Target, a helix-turn-helix transcriptional regulator from Bacteroidota: MKNITDKDILKQYISKELSDWKVQADYYELNKDWLDKSAMIAIKILSTLRSLSLTQKELAESIGVTPQYINKVVKGQENLSLETICKIERALGVTLIAVPAFETTQLNTQQNRLSV

Starting minibinder: SLSNEEKIVLIFRNLSELAHIIEQIKKEAEKAGGPIRYRLRIGESEVEVEATPDTSENEILRKIFEAFLSQ

Co-folded model of the target and the binder:
């Protein structure tokens, strides 16, 4: 059986974080488009840290931020800059975001070949 | 499998939908005048919670959270 102290700490966290959960639900509904992306990025960071046996503190040190900042990031509600996302991608060796392909192959390919 | 931190992110991600479901659970418990059992899906997980007319919305959310984390 797991340590009873760990369960007590988790229960205290749940009570604190969900005290205004209806307000948070409204905020999430209004901002669902970008908050969904932030949540999925957070989950990918957490799963990657677990896969690599890395701590949030070690990630923070590798990209020059505080452990407190990484803790906020992995809660999945931060509006992350592209720069921060790329730093995390390089540090962890994973892809967190991708831009859909823009297809201009005929025009761009001809221009690239002609300028060489 | 998901860690507890990952499950917590998913709970917050789904809070607006959970708010609607919790409201429905309360209405159904009040109609029944007694205990009901409600099943809901979170991601690929399925959780079951029991509610009565006296069970507050906060308590229902806590039950959902604890059931999901115990998986």
């Amino acid at each position: 059986m797991k340590n009873i102290t760990d369960k007590d700490i988790l229960k205290q966290y749940i009570s604190k974080e969900l005290s205004d959960w209806k307000v948070q639900a409204d905020y999430y509904e209004l901002n669902k488009d970008w908050l969904d992306k932030s949540a999925m990025i957070a989950i990918k960071i957490l799963s990657t840290l677990r896969s690599l046996s890395l701590t949030q503190k070690e990630l923070a040190e590798s990209i020059g931020v505080t452990p407190q900042y990484i803790n906020k990031v992995v809660k999945g509600q931060e509006n992350l800059s592209l720069e921060t996302i790329c730093k995390i991608e390089r540090a962890l060796g994973v892809t967190l975001i991708a831009v859909p392909a823009f297809e201009t192959t005929q025009l761009n390919t001809q221009q690239n070949r002609l300028s060489v | 499998s998901l860690s507890n931190e990952e499950k917590i992110v998913l709970i917050f991600r789904n809070l607006s939908e959970l708010a609607h479901i919790i409201e429905q659970i309360k209405k159904e418990a009040e109609k029944a005048g007694g205990p009901i059992r409600y099943r809901l899906r979170i991601g690929e997980s399925e959780v079951e919670v029991e509610a009565t007319p006296d069970t507050s919305e906060n308590e229902i959310l806590r039950k959902i959270f604890e059931a999901f984390l115990s998986q």

The site is mostly helical. The binder's first helix runs past target Leu46, Ile43, Ala39 and Tyr28, with charged Arg50, Asp36 and Glu29 nearby. Its second helix meets target Leu10, Ile14, Leu18, Trp21 and Lys22.

All structures and effects on binding here come from computation, not experiment. Each step mutates the running best, initially the starting design, and is compared with it.

Q: Binder Glu6, in the first helix, touches target Ile43 and Leu46, hydrogen-bonds to Ser47's backbone and forms a salt bridge with Arg50. Binder Leu15, further along, rests on target Gln24 and Ala25. Would Glu6→Asp with Leu15→Ile be predicted to mature affinity?

A: No, predicted affinity erodes. Asp6 keeps only the salt bridge, while Ile15 meets target Trp21, Ala25 and Tyr28. Aspartate's shorter reach may matter, but either mutation could be responsible.

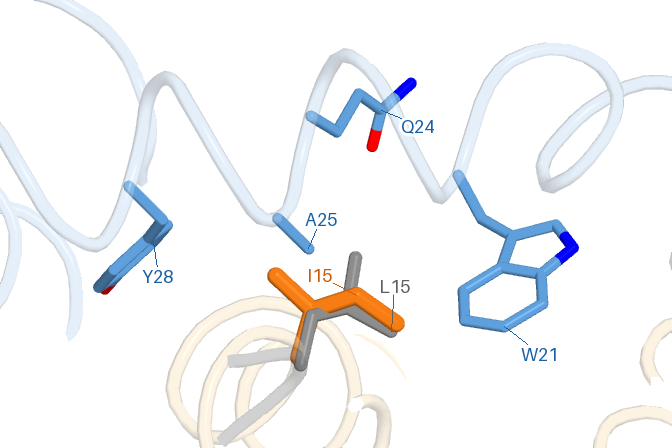
Leu15→Ile, with the old side chain gray, the new one orange, and target Trp21, Gln24, Ala25 and Tyr28 blue. Throughout, dashed lines are the polar contacts of just the one model drawn; the discussion ignores those that don't recur across predictions.

Q: Is Leu15→Lys alone, at that contact with target Gln24 and Ala25, expected to increase affinity?

A: No, a large decrease is expected. Lys15 pairs with target Glu17 and touches Trp21 and Tyr28, but binder Phe12 and Phe65 leave target Leu18, and binder Asn58 loses its hydrogen bond to target Trp21. The new salt bridge apparently cannot offset the disturbed packing.

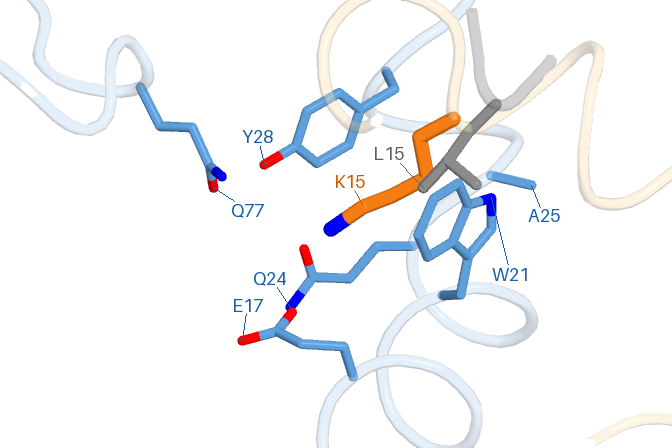
Leu15→Lys among target Glu17, Trp21, Gln24, Ala25 and Tyr28.

Q: Binder Ile8, in the first helix, leans on target Tyr13. Give me a call on Ile8→Arg: keep, cut, or indifferent?

A: Indifferent; modelled binding is flat, and Ile8 stays. Arginine still touches target Tyr13 and adds a salt bridge to Glu17, which may barely repay the cost of displacing water from both charges.

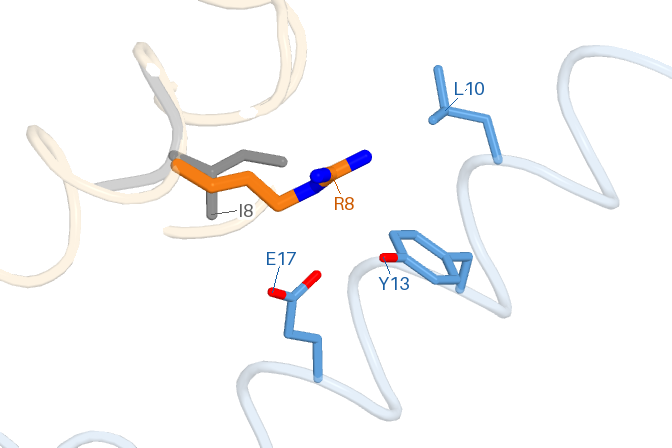
Ile8→Arg beside target Leu10, Tyr13 and Glu17.

Q: Binder Ser16, in the first helix, touches and hydrogen-bonds to target Glu29. Would Ser16→Ile count as affinity-maturing in the model?

A: No, modelled affinity falls. Ile16 contacts target Ala25 and Glu29 without the hydrogen bond. Its branched, greasy bulk may fit poorly beside the carboxylate.

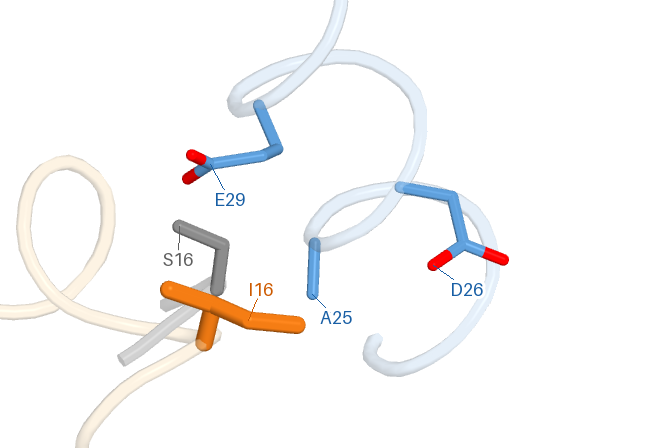
Ser16→Ile near target Ala25, Asp26 and Glu29.

Q: Is Ser16→His, at the same hydrogen bond to target Glu29, expected to raise affinity?

A: No real change is expected, so serine stays. His16 touches target Glu29 but also gives up the bond, suggesting that its loss alone does not explain isoleucine's result.

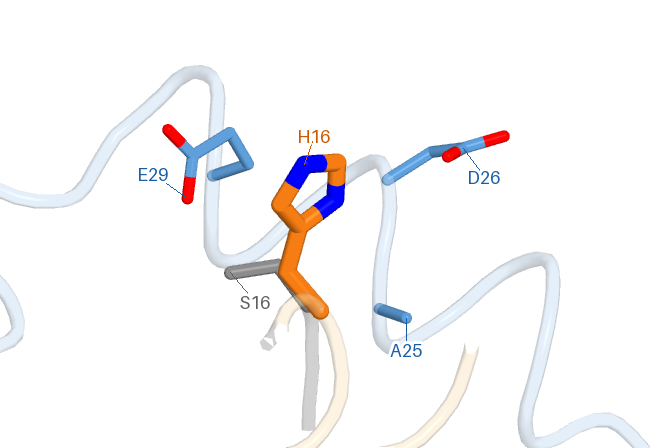
Ser16→His near target Ala25, Asp26 and Glu29.

Q: Binder Glu6 engages target Ile43, Leu46, Ser47 and Arg50. What is the call on Glu6→Tyr: keep, cut, or indifferent?

A: Cut; predicted binding worsens greatly. The complex can no longer be modelled reliably, so new contacts are unknown. Tyrosine probably fails here because it is bulky and lacks a charge to pair with target Arg50.

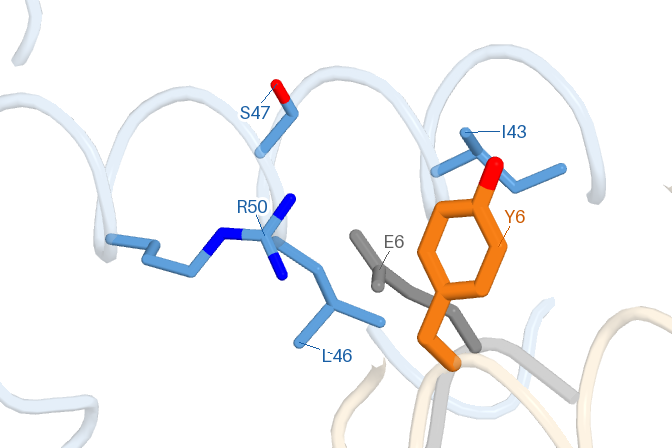
Glu6→Tyr with target Ile43, Leu46, Ser47 and Arg50.

Q: The binder's Leu10, in the first helix, sits against target Ile43. Would Leu10→Asp be predicted to mature affinity?

A: No, it erodes predicted affinity. Aspartate only grazes target Ile43, and a short, charged side chain is presumably a poor partner for that hydrocarbon surface.

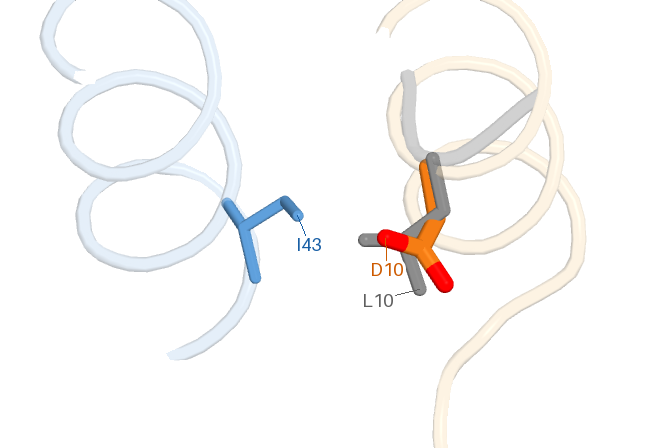
Binder Leu10→Asp beside target Ile43.

Q: Binder Glu5, early in the first helix, touches target Leu46 and hydrogen-bonds to Gln56. Is Glu5→Val expected to increase affinity?

A: No, a decrease is expected. Valine retains the contact with target Leu46, but its side chain cannot hydrogen-bond to Gln56, a likely source of the loss.

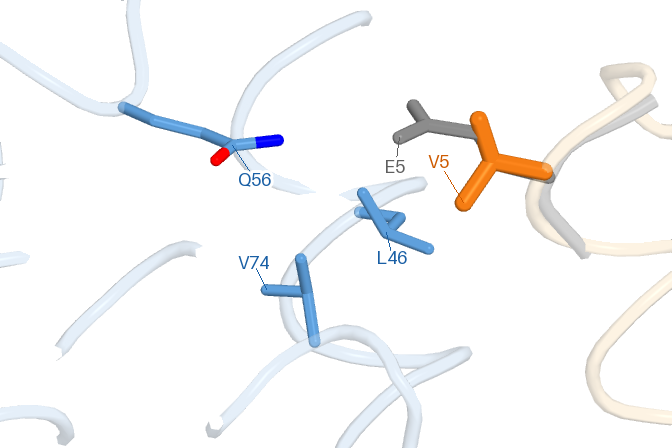
Glu5→Val near target Leu46, Gln56 and Val74.

Q: Binder Leu15 rests on target Gln24 and Ala25, and binder Phe65, in the second helix, covers target Ile14 and Leu18. Keep, cut, or indifferent for Leu15→Gln with Phe65→Trp?

A: Cut; modelled binding is much weaker. Gln15 adds contacts with target Trp21 and Tyr28, while Trp65 moves to target Leu10 and Tyr13. Binder Phe12 also leaves target Leu18. Disrupted hydrophobic packing is a plausible cause, though the mutations cannot be judged separately.

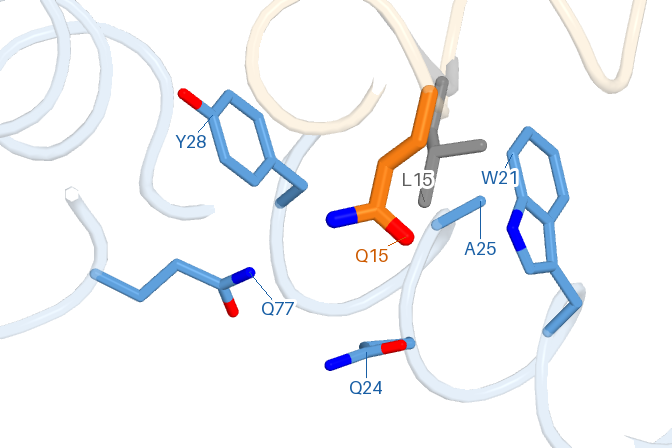
Leu15→Gln among target Trp21, Gln24, Ala25 and Tyr28.

Q: In the first helix, binder Val9 nestles among target Ala39, Ile43 and Lys75, and binder Phe12 touches target Glu17, Leu18 and Gln24. Would Val9→Met with Phe12→Ile mature affinity in the model?

A: No, modelled affinity drops sharply, and no dependable binding arrangement emerges. Methionine may overfill valine's space, or isoleucine may be a poor substitute for a flat ring.

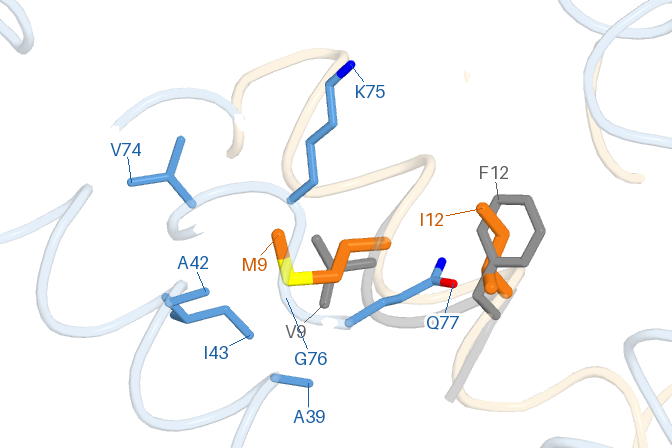
Val9→Met and Phe12→Ile, with target residues including Ala39, Ile43 and Lys75.

Q: Binder Glu57, in the second helix, forms a salt bridge with target Lys22. Is Glu57→Asn expected to improve affinity?

A: No, a decline is expected. Shorter and uncharged, asparagine merely brushes target Trp21 and Lys22, which suggests the salt bridge contributes.

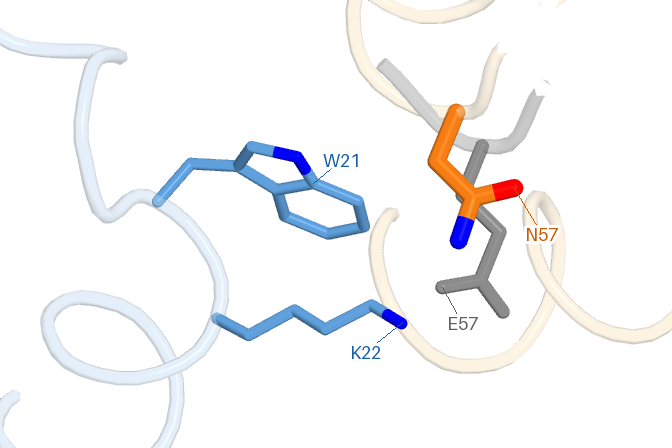
Glu57→Asn beside target Trp21 and Lys22.

Q: Binder Val9 contacts target Ala39, Ile43 and Lys75. Binder Arg13, one turn along, touches target Tyr28 and Ala39 and pairs with Asp36. Your call on Val9→Asn with Arg13→Phe: keep, cut, or indifferent?

A: Cut; predicted binding is far worse, and the binder's placement becomes uncertain. A polar amide may be ill-suited to valine's largely nonpolar niche, or a rigid ring may not fit where flexible arginine did.

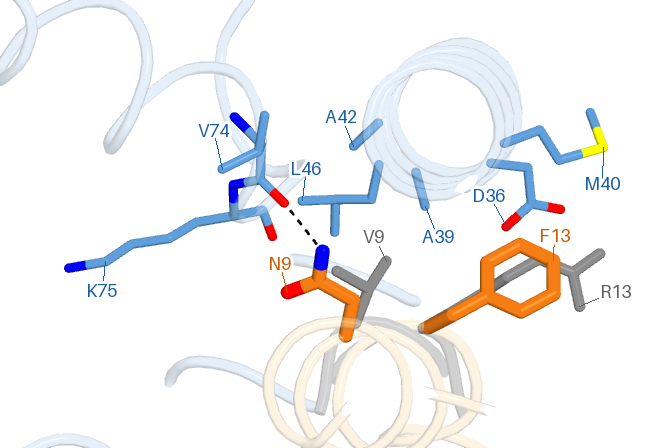
Val9→Asn and Arg13→Phe, with target residues including Asp36, Ala39, Met40 and Lys75.

Q: Binder Ile11, in the first helix, has no lasting target contact, while its neighbor Phe12 touches target Glu17, Leu18 and Gln24. Would Ile11→Phe with Phe12→His be predicted to mature affinity?

A: Yes, predicted affinity matures, and both mutations enter the running best. Phe11 and His12 each contact target Leu18, and His12 hydrogen-bonds to target Tyr13. Binder Phe65 gains target Leu10 and Tyr13, although binder Ser16 loses its hydrogen bond. The pair may divide the work, with one ring covering hydrophobic surface and the other serving a polar group.

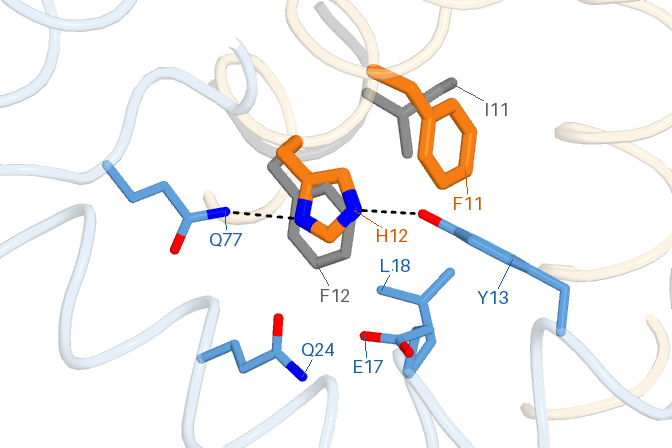
Ile11→Phe and Phe12→His near target Tyr13, Glu17, Leu18 and Gln24.

Q: Binder Ile8 leans on target Tyr13, and binder Phe11 now covers target Leu18. Is Ile8→Met with Phe11→His expected to increase affinity?

A: No, a large decrease is expected, with no trustworthy model of the complex. Position 8 tolerated arginine earlier, so the more polar ring at 11 is a suspect, but this step does not isolate it.

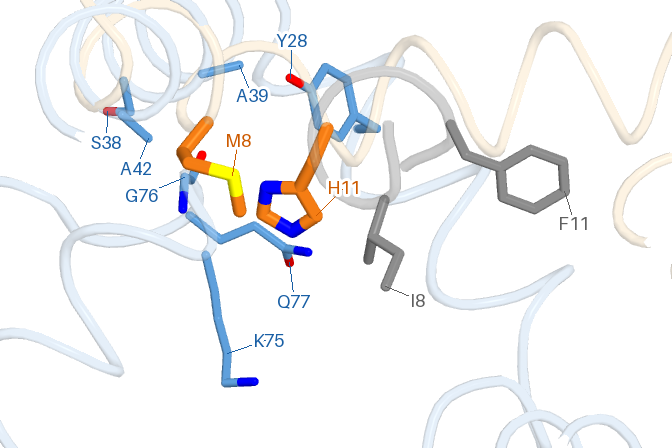
Ile8→Met and Phe11→His, with the variant laid onto the earlier design's pose and target Tyr28, Ala39 and Lys75 among the residues drawn.

Q: Binder Glu57 pairs with target Lys22, and binder Phe65 now spans target Leu10, Tyr13 and Ile14. Keep, cut, or indifferent for Glu57→Arg with Phe65→Val?

A: Cut; computed binding weakens greatly. Arg57 puts a positive charge next to target Lys22, and the smaller Val65 reaches only target Ile14. Repulsion and lost packing could both contribute.

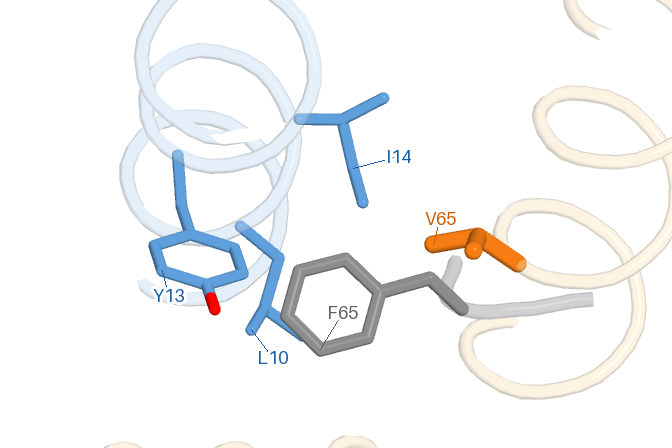
Phe65→Val beside target Leu10, Tyr13 and Ile14.

Q: Binder Arg13 now pairs with target Asp36 and touches Ala39 and Met40. Would Arg13→Met be affinity-maturing in the model?

A: Yes, modelled affinity rises, and Met13 joins the running best. The salt bridge disappears, but methionine keeps target Ala39 and Met40 and adds Tyr28. This patch seems to value a flexible, nonpolar chain above a charge pair.

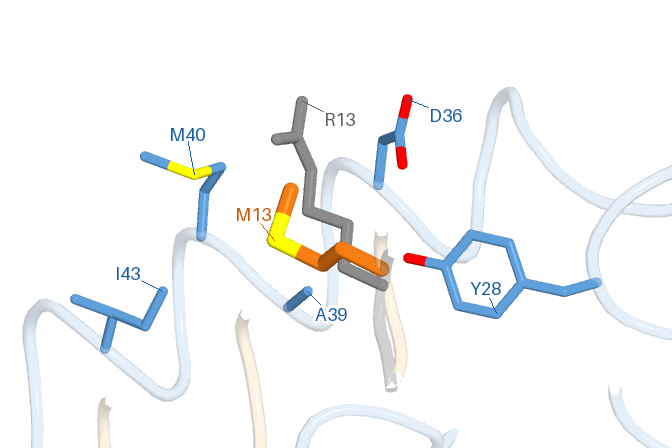
Arg13→Met among target Tyr28, Asp36, Ala39, Met40 and Ile43.

Q: Binder Ser16 now simply touches target Glu29, and binder Arg62, in the second helix, lies against target Ile14. Is Ser16→Pro with Arg62→Ala expected to increase affinity?

A: Yes, an increase is expected, and both are carried forward. Pro16 contacts target Tyr28 and Glu29, while Ala62 scarcely reaches target Ile14. Proline's compact ring may fit where isoleucine did not, or removing a charge beside Ile14 may help; neither is tested alone.

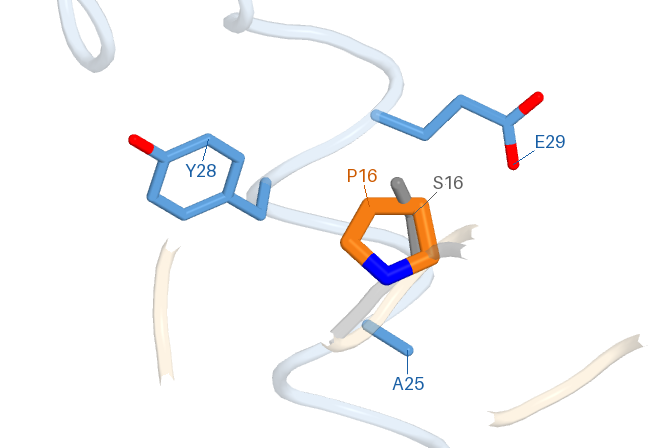
Ser16→Pro near target Ala25, Tyr28 and Glu29.

The overall best carries Ile11→Phe, Phe12→His, Arg13→Met, Ser16→Pro and Arg62→Ala. It has a confidently modelled interface and is predicted to bind far better than the start.

Final sequence: SLSNEEKIVLFHMNLPELAHIIEQIKKEAEKAGGPIRYRLRIGESEVEVEATPDTSENEILAKIFEAFLSQ

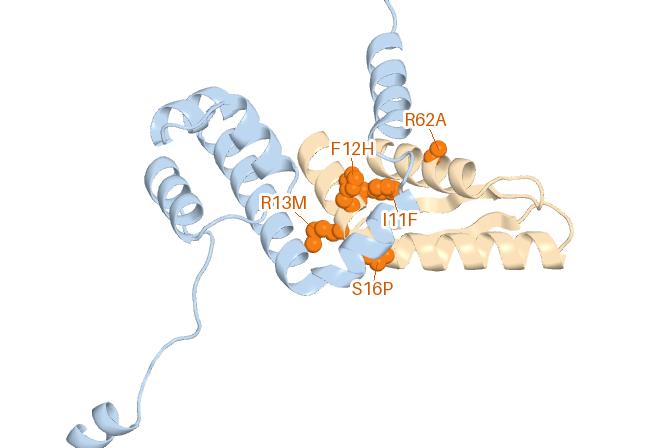
The final complex, with the target pale blue, the binder pale orange, and side chains that differ from the start as orange spheres.

For this target, the predictions favor hydrophobic packing supported by specific polar contacts. They favor glutamate at binder positions 5, 6 and 57, facing target Gln56, Arg50 and Lys22 respectively. Between these, they favor nonpolar side chains: binder Leu10, Val9 against target Ile43, Met13 against target Tyr28 and Ala39, and Leu15 against target Ala25. Binder Phe11 and Phe65 cover the patch around target Leu18, with binder His12 hydrogen-bonding to target Tyr13 and Gln24, and binder Pro16 and Ala62 are favored as a pair. The support for positions 9, 11, 12 and 65 also comes only from combined mutations.

The predictions argue against removing those three acidic side chains, placing aspartate at binder position 10, lysine at 15 or isoleucine at 16, and assuming that an extra salt bridge is worth more than the packing around it.